# Nanobody edits against a helix-turn-helix transcriptional regulator

The target was a helix-turn-helix transcriptional regulator from a Candidatus Fermentithermobacillaceae bacterium.

Target sequence (possibly one domain of the protein): MNRFSPSRLRTALQKSGMNQAELAGKMGVSRAALSRILRGLRSPNSRFIAALKRGFPNLPMEYFFEIRPPKEERPGRK

Starting nanobody, numbered sequentially rather than by an antibody scheme: DVQLQASGGGSVQAGGSLRLSCVASQNVFSFYALGWYRQVPGSQRERVALIFADSIFYAGSVEGRFTISRDNAKNSIYLQMNNLKPEDSAVYYCRAVRDKIYWGQGTQVTVSS

Folding the sequences together gives this model.
């Protein structure tokens, strides 16, 4: 099961050389929505996930998701 | 192992033109970001021009005067700099990104008033 990673999005943005306003424009999303998702303050919806293709057409969608164990792993502790 | 070799710097009077070149040791289309940055002593490098996928971005201070381009047959990226101003004087670096960020060595641009 894969989970969206704000850290991988931040890394892709840093490497791209774009700023947040440029990425938001390229994705067709608001700067505010992008900022909140980059900070982990908001989970992306399906439209935001689809927009990542416009933002980073050179990266596979899987890049933005972290693989985690399929079992009932989230039993709490850490 | 990527190597970038920048060249084309020099001295020019204000209003003049220069063309910077950067030759990569590998196909420039294998990089998802290619750019030119510049630095004056005591400051951080600033982005001047960027090719990212099918998009091109310029710093506001150079828009309309500078043009970034690439040539796959020559494994090169270029920065055409027109109507140069003294404020454009800096060391210019090419930058390419694939698995990590690669920098060329600098080439000095000096614009006299």
């Amino acid at each position: 099961m894969n989970r969206f990673s704000p850290s991988r999005l931040r890394t892709a943005l840093q490497k791209s050389g774009m700023n947040q306003a440029e990425l938001a424009g390229k994705m067709g999303v608001s700067r505010a929505a992008l900022s909140r998702i980059l900070r982990g303050l908001r989970s992306p919806n399906s439209r935001f996930i689809a927009a990542l293709k416009r933002g980073f057409p050179n990266l596979p969608m899987e890049y933005f998701f972290e693989i985690r164990p399929p079992k009932e792993e989230r039993p709490g502790r850490k | 192992d990527v190597q970038l070799q920048a060249s084309g710097g020099g001295s020019v009077q204000a209003g003049g033109s220069l063309r910077l070149s950067c030759v990569a040791s590998q196909n420039v289309f294998s990089f998802y970001a290619l750019g030119w940055y510049r630095q004056v002593p005591g400051s951080q490098r600033e982005r001047v021009a960027l090719i990212f996928a099918d998009s091109i971005f310029y710093a506001g201070s150079v828009e309309g005067r500078f043009t970034i381009s690439r040539d796959n047959a020559k494994n090169s990226i270029y920065l055409q700099m027109n109507n140069l101003k003294p404020e454009d004087s800096a060391v210019y670096y090419c930058r390419a990104v694939r698995d990590k960020i690669y920098w060329g060595q600098g080439t000095q641009v000096t614009v006299s008033s």

All structures and binding effects here were computed, and none was measured experimentally.

## Trial 1: p.Arg98His

The p.Arg98His edit, in the binder's CDR3, was predicted to strengthen binding, and the variant became the template, the design on which further edits were made. Neither arginine nor histidine kept a steady contact with the target, so the contacts did not explain the gain.

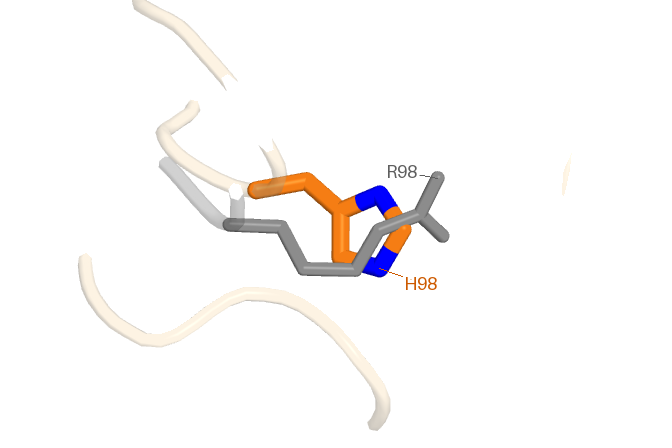
The p.Arg98His site, with no target residue near enough to draw; close-ups show the old side chain in gray, the new one in orange and target residues in blue. In every panel, a dashed line is a polar contact in that particular model; the text follows the consensus of the predictions, so the two can differ.

## Trial 2: p.Arg95Tyr

With p.Arg95Tyr in CDR3, the nanobody was a far poorer predicted binder. Arg95 had hydrogen-bonded to the backbone of target Gln14 and Lys15, whereas the tyrosine variant could not be placed reliably. Arginine offers several donors at the end of a flexible chain, which a rigid ring with one hydroxyl probably could not replace.

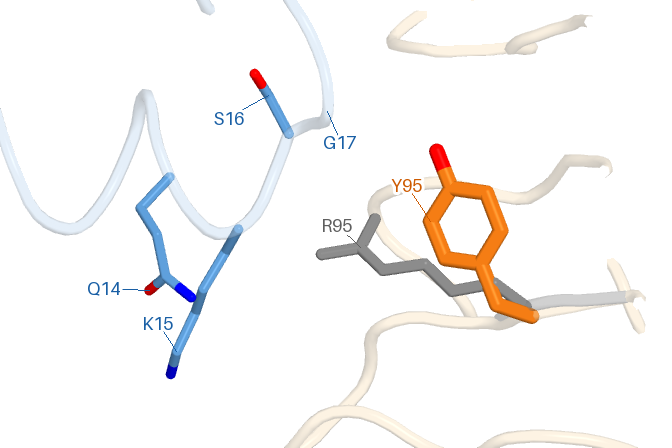
The p.Arg95Tyr variant laid onto the earlier pose, with target Gln14, Lys15, Ser16 and Gly17.

## Trial 3: p.Tyr32Ser

In CDR1, p.Tyr32Ser was computed to be strongly unfavorable. The template's Tyr32 rested against Asn58 in a target loop, and with serine no dependable binding arrangement emerged. Serine kept a hydroxyl but gave up the ring, suggesting that the ring's surface was the useful part.

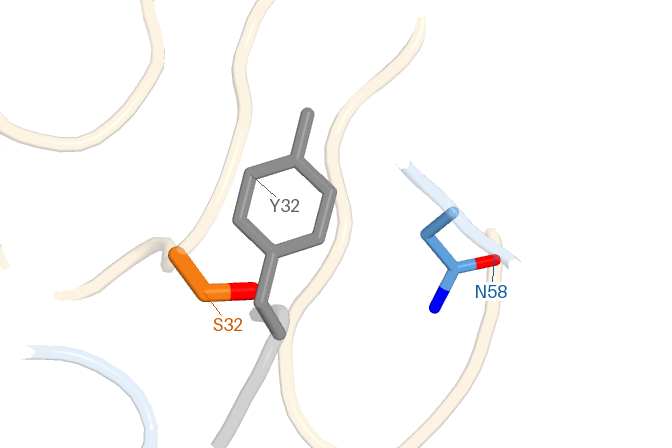
The p.Tyr32Ser edit beside target Asn58.

## Trial 4: p.Leu50Val

The modelled interaction got much weaker with p.Leu50Val in CDR2. Leu50 had lain across target Ser16, Gly17 and Met18, where a helix runs into a loop, and the variant's position on the target was uncertain. Valine is also hydrophobic, but it is shorter and branches nearer the backbone, so it may have lacked the reach.

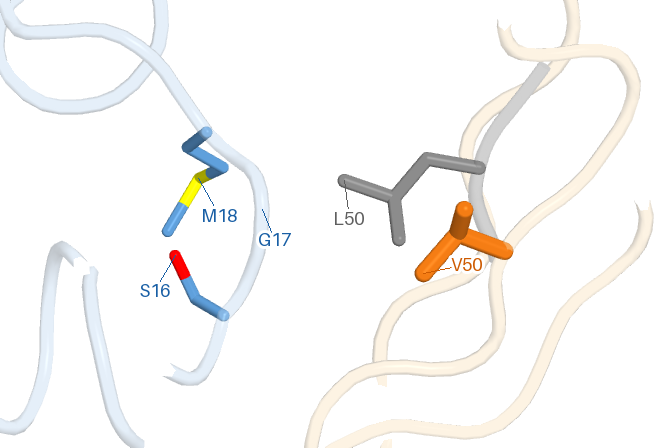
The p.Leu50Val edit with target Ser16, Gly17 and Met18.

## Trial 5: p.Leu50Glu

At the same binder position, p.Leu50Glu underperformed badly in silico. Leucine's contacts with target Ser16, Gly17 and Met18 gave way to a complex too uncertain to interpret. Glutamate has more reach than valine, but burying its charge against methionine would be costly. Together, the two variants suggested a need for both length and nonpolar character.

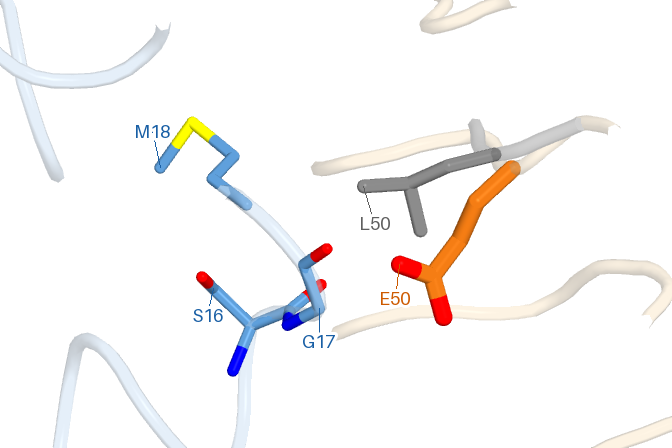
The p.Leu50Glu variant superimposed on the earlier pose, with target Ser16, Gly17 and Met18.

## Trial 6: p.Phe57Lys

The CDR2 edit p.Phe57Lys was predicted to weaken binding greatly. The binder's Phe57 had covered target Met18 and Glu22, and the lysine variant found no convincing placement. Although lysine could in principle pair with Glu22, a broad nonpolar face over the methionine was probably worth more.

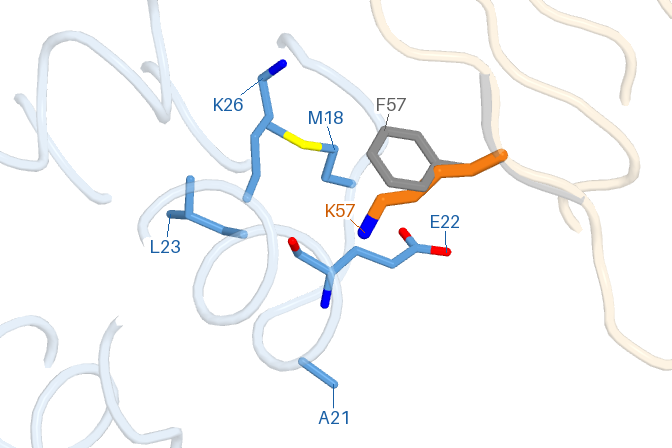
The p.Phe57Lys variant laid onto the earlier pose, with target Met18, Ala21, Glu22, Leu23 and Lys26.

## Trial 7: p.Tyr32His

Making p.Tyr32His in CDR1 gave a much poorer predicted binder. Tyrosine's contact with target Asn58 had no clear successor, because the variant could not be positioned with confidence. Histidine is aromatic but smaller and more polar, so a ring alone was apparently not enough.

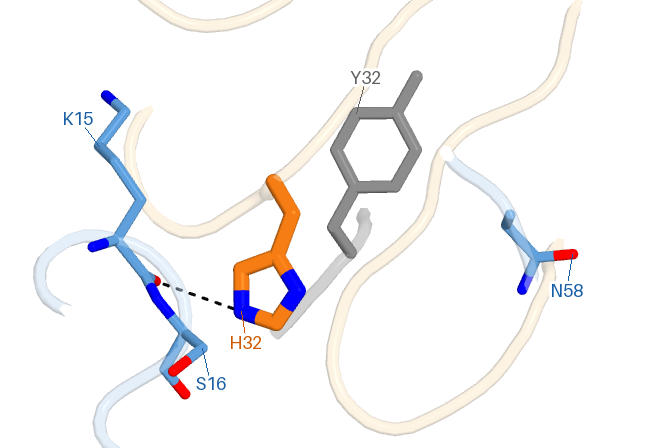
The p.Tyr32His edit with target Lys15, Ser16 and Asn58.

## Trial 8: p.Tyr32Phe

The p.Tyr32Phe variant outperformed the template in silico and replaced it. Where tyrosine had touched only target Asn58, Phe32 nestled against Lys15, Ser16, Asn58 and Leu59, and its backbone hydrogen-bonded to Asn58.

The two side chains differ by just a hydroxyl. Removing it probably let the ring settle between the target's helix and loop without burying a polar group, a reading that also fitted the serine and histidine results.

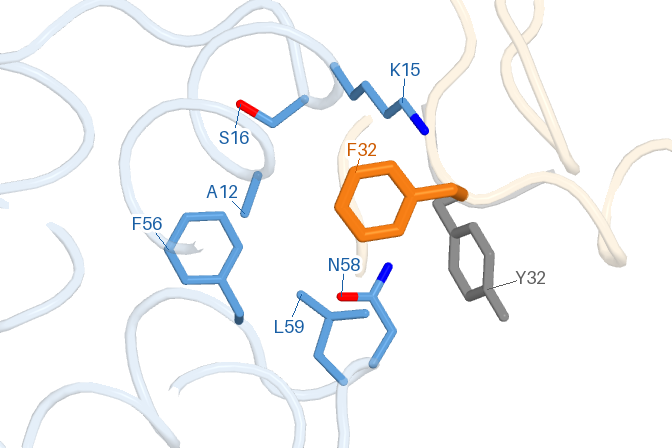
The p.Tyr32Phe edit among target Ala12, Lys15, Ser16, Phe56, Asn58 and Leu59.

## Trial 9: p.Phe32Asp/p.Ala53Leu

Combining p.Phe32Asp in CDR1 with p.Ala53Leu in CDR2 was computed to be highly unfavorable. Phe32 had engaged target Lys15, Ser16, Asn58 and Leu59, while Ala53 had touched Pro57. The variant yielded no trustworthy complex. Aspartate put a charge where a nonpolar ring had fitted, and leucine may have crowded the proline, but their effects could not be separated.

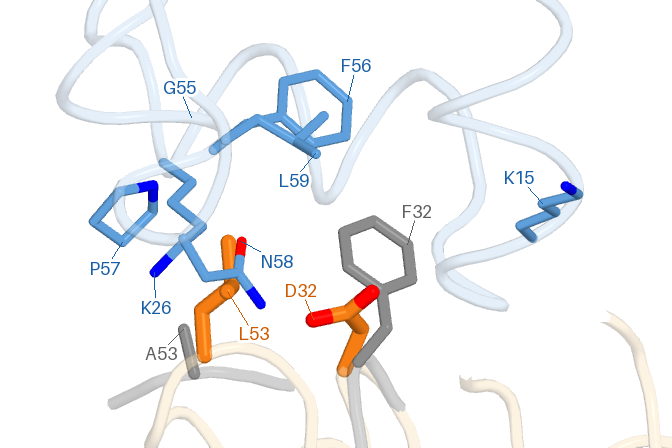
The p.Phe32Asp/p.Ala53Leu variant overlaid on the earlier pose, with target Lys15, Lys26 and the stretch from Gly55 to Leu59.

## Trial 10: p.Val28Ile/p.Ala53Gly

With p.Val28Ile in CDR1 and p.Ala53Gly in CDR2, the modelled interaction got stronger, and both edits entered the template. Position 28 had no steady target contact before or after, and glycine gave up alanine's contact with target Pro57.

Elsewhere, the binder's Ile101 in CDR3 came to rest against target Lys15. A small shift in how the loops sat might have allowed this, though neither edit could be credited alone.

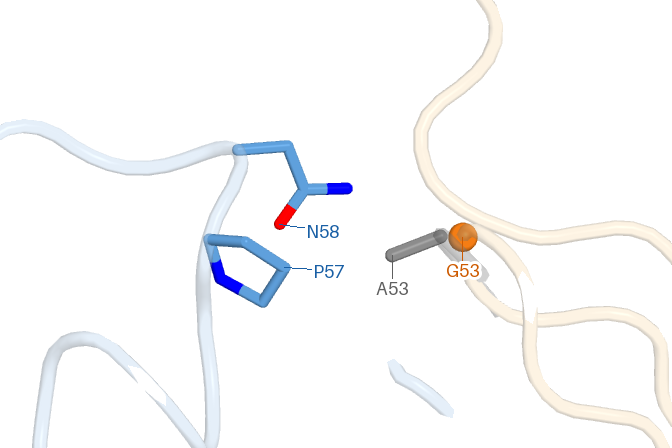
The p.Ala53Gly edit beside target Pro57 and Asn58.

## Trial 11: p.Phe52Val/p.Asp99Trp

The pair p.Phe52Val/p.Asp99Trp, in CDR2 and CDR3 respectively, was predicted to weaken binding. Phe52 had spanned target Ser16, Met18, Lys26, Phe56 and Asn58. Valine kept only Met18 and Lys26, adding a backbone hydrogen bond to the latter. Asp99 had merely grazed target Lys15, whereas Trp99 made a backbone hydrogen bond with it.

The binder's Ser55 also gained packing against Lys26, but its Arg95 lost the bond to the Gln14 backbone. The new contacts apparently did not repay the losses, although neither edit was tested alone.

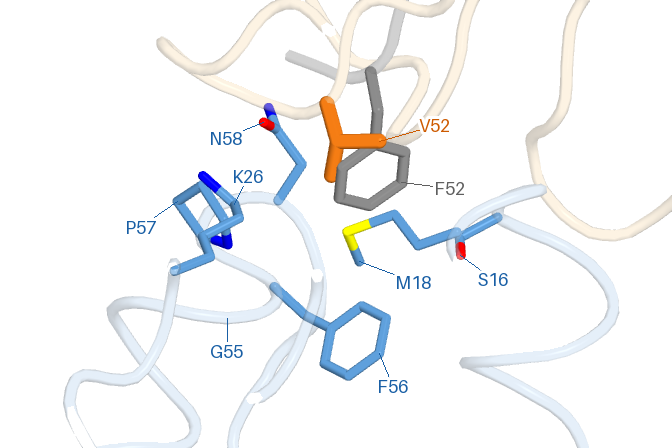
The p.Phe52Val edit with target Ser16, Met18, Lys26 and the stretch from Gly55 to Asn58.

## Trial 12: p.Phe57Ile/p.Arg95Gln

The double edit p.Phe57Ile/p.Arg95Gln fell far short of the template in silico. It removed the CDR2 ring over target Met18 and Glu22 along with the CDR3 arginine bonded to the Gln14 and Lys15 backbone, leaving the binding mode unresolved. Isoleucine lacks a flat face, and glutamine is shorter than arginine and uncharged, so either could have contributed.

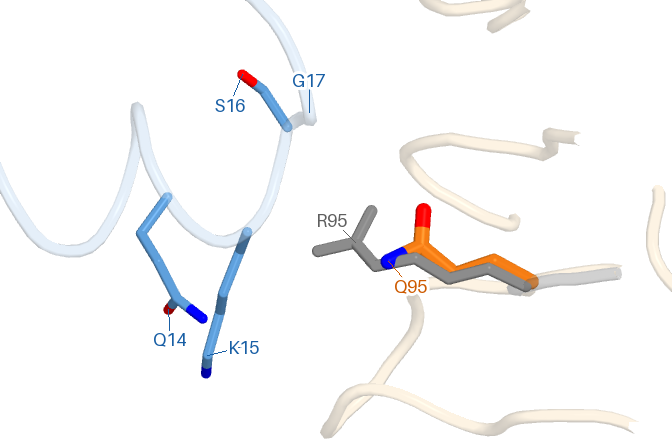
The p.Arg95Gln edit laid onto the earlier pose, with target Gln14, Lys15, Ser16 and Gly17.

## Trial 13: p.Phe32Ser

The CDR1 edit p.Phe32Ser made the modelled interaction far weaker. In this template, Phe32 contacted target Lys15, Ser16, Phe56, Asn58 and Leu59, while serine only brushed Asn58. The binder's Phe52 lost its own contact with Asn58 too, suggesting that the ring at position 32 helped hold neighboring parts of the interface together.

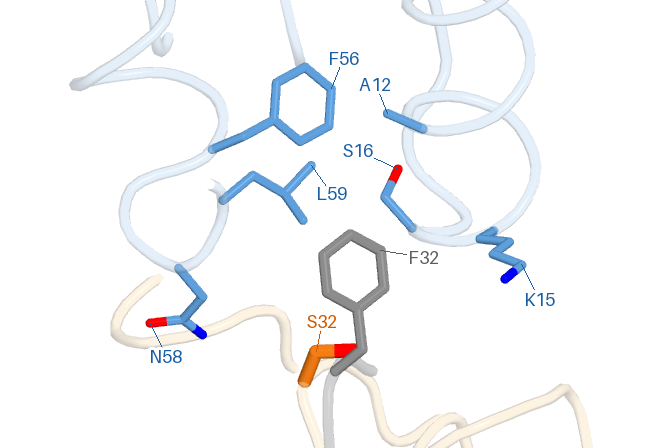
The p.Phe32Ser edit among target Ala12, Lys15, Ser16, Phe56, Asn58 and Leu59.

## Trial 14: p.Arg95Tyr

Repeated on the newer template, p.Arg95Tyr was again computed to be strongly unfavorable. Arginine's hydrogen bonds to the backbone of target Gln14 and Lys15 were removed, and no reliable placement followed. The intervening edits had seemingly not made this CDR3 anchor dispensable.

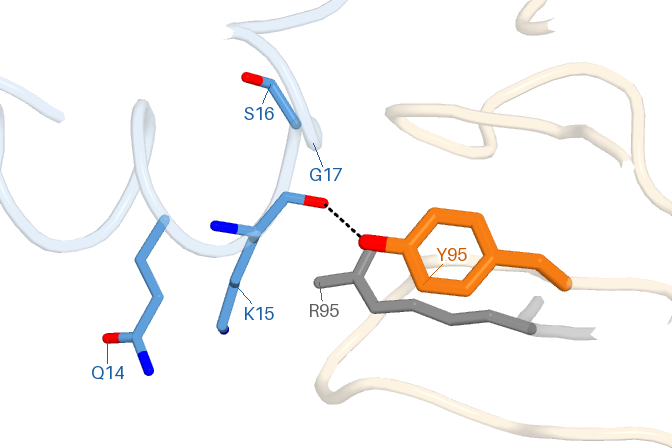
The p.Arg95Tyr edit with target Gln14, Lys15, Ser16 and Gly17.

## Trial 15: p.Ile101Arg

Introducing p.Ile101Arg in CDR3 produced a far poorer predicted binder. Ile101 had leaned on target Lys15, but the arginine variant's position remained in doubt. Lysine's hydrocarbon stem can suit a nonpolar neighbor, whereas another positive charge near its tip may have been repelled.

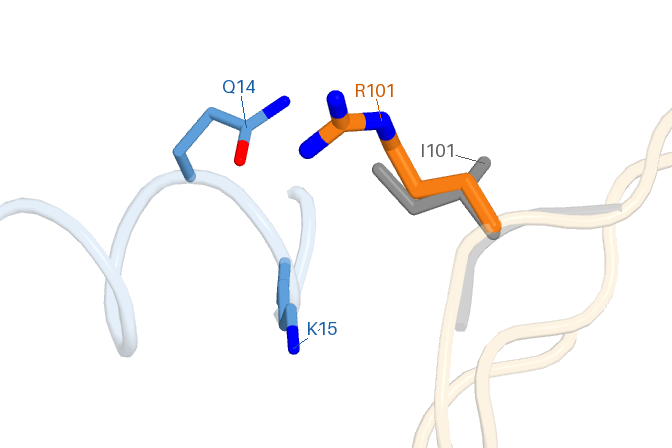
The p.Ile101Arg variant superimposed on the earlier pose, with target Gln14 and Lys15.

## Trial 16: p.Ile101His

The p.Ile101His edit was predicted to weaken binding sharply. Histidine still touched target Lys15, as isoleucine had, yet the binder's Phe32 lost target Phe56 and its Phe52 lost target Asn58. A polar ring may have changed how the whole nanobody sat. Taken with the arginine result, this suggested a preference for an aliphatic side chain here.

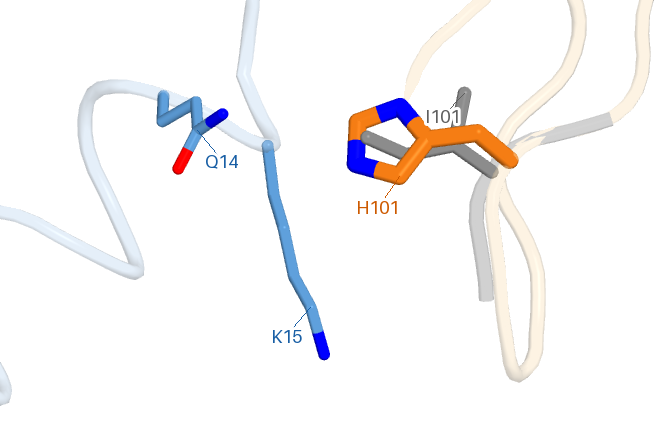
The p.Ile101His edit beside target Gln14 and Lys15.

## Trial 17: p.Phe57Tyr/p.Val97Asp

Together, p.Phe57Tyr in CDR2 and p.Val97Asp in CDR3 underperformed by a wide margin in silico. The binder's Phe57 had lain against target Met18 and Glu22, and Val97 against Lys15, but the variant had no well-defined placement. Both edits added polarity at nonpolar side chains, and either could have been responsible. Offering Lys15 an opposite charge did not rescue the pair.

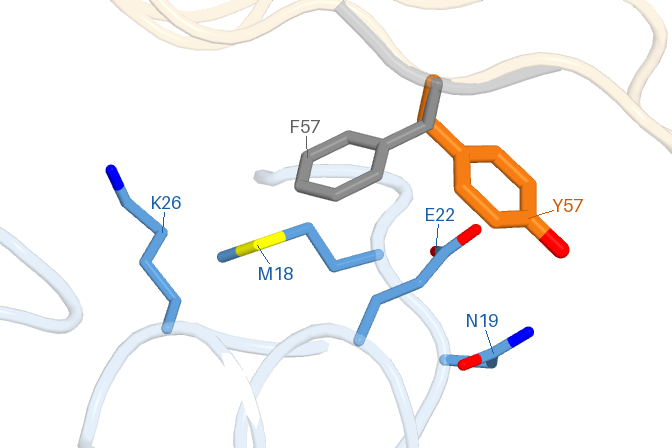
The p.Phe57Tyr edit overlaid on the earlier pose, with target Met18, Asn19, Glu22 and Lys26.

## Trial 18: p.Phe32Tyr

Restoring the original CDR1 residue with p.Phe32Tyr was computed to be unfavorable. Phenylalanine's contacts with target Lys15, Ser16, Phe56, Asn58 and Leu59 shrank to Asn58 alone. The binder's Leu50 also lost target Ser16, and its Phe52 lost Asn58. The penalty was milder than with serine, consistent with the ring being useful and the hydroxyl hindering its fit.

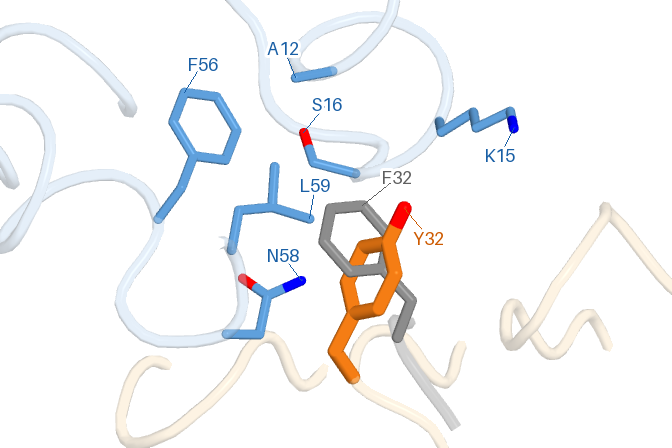
The p.Phe32Tyr edit among target Ala12, Lys15, Ser16, Phe56, Asn58 and Leu59.

## The final design

The best design was the template from trial 10, carrying p.Val28Ile/p.Tyr32Phe/p.Ala53Gly/p.Arg98His. It was a far better predicted binder than the starting nanobody, although its interface was modelled with only moderate confidence.

Final sequence: DVQLQASGGGSVQAGGSLRLSCVASQNIFSFFALGWYRQVPGSQRERVALIFGDSIFYAGSVEGRFTISRDNAKNSIYLQMNNLKPEDSAVYYCRAVHDKIYWGQGTQVTVSS

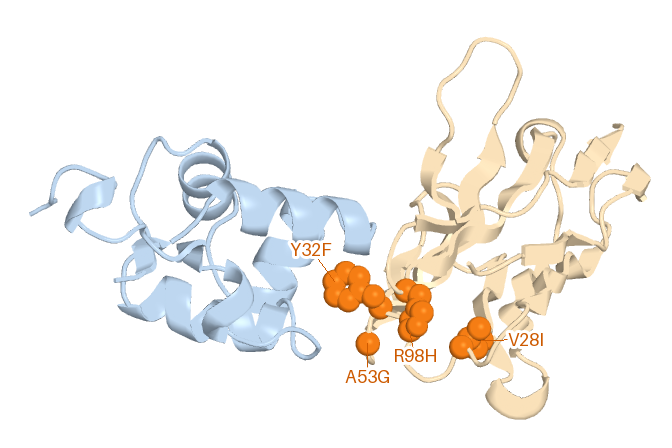
The whole final complex, with the target in pale blue, the binder in pale orange and side chains that differ from the start as orange spheres.

## What this target wants from a binder

The predictions favored nonpolar side chains covering the target's Lys15 to Met18 stretch and its Phe56 to Leu59 loop. The clearest preference was for phenylalanine at binder position 32, bridging the two regions. Leu50 suited Ser16, Gly17 and Met18, Phe57 suited Met18 and Glu22, and Ile101 suited Lys15. The binder's Phe52 and Val97 also carried contacts, but were changed only in paired edits.

Among polar contacts, the predictions favored keeping the binder's Arg95 bonded to the backbone of target Gln14 and Lys15. Its framework Arg47 bonded to the target's Gly17 backbone and formed a salt bridge with Glu22, while its Asp54 and Ser55 engaged target Lys26. Those three binder residues and Ala33, against target Ser16, were never varied, so their importance remained untested.

The computed results argued against small or polar residues at binder position 32, even tyrosine, and against shortening or charging Leu50. They also disfavored lysine at 57, tyrosine at 95, and arginine or histidine at 101. Even beside the target's charged residues, the predictions favored keeping a well-fitted nonpolar side chain.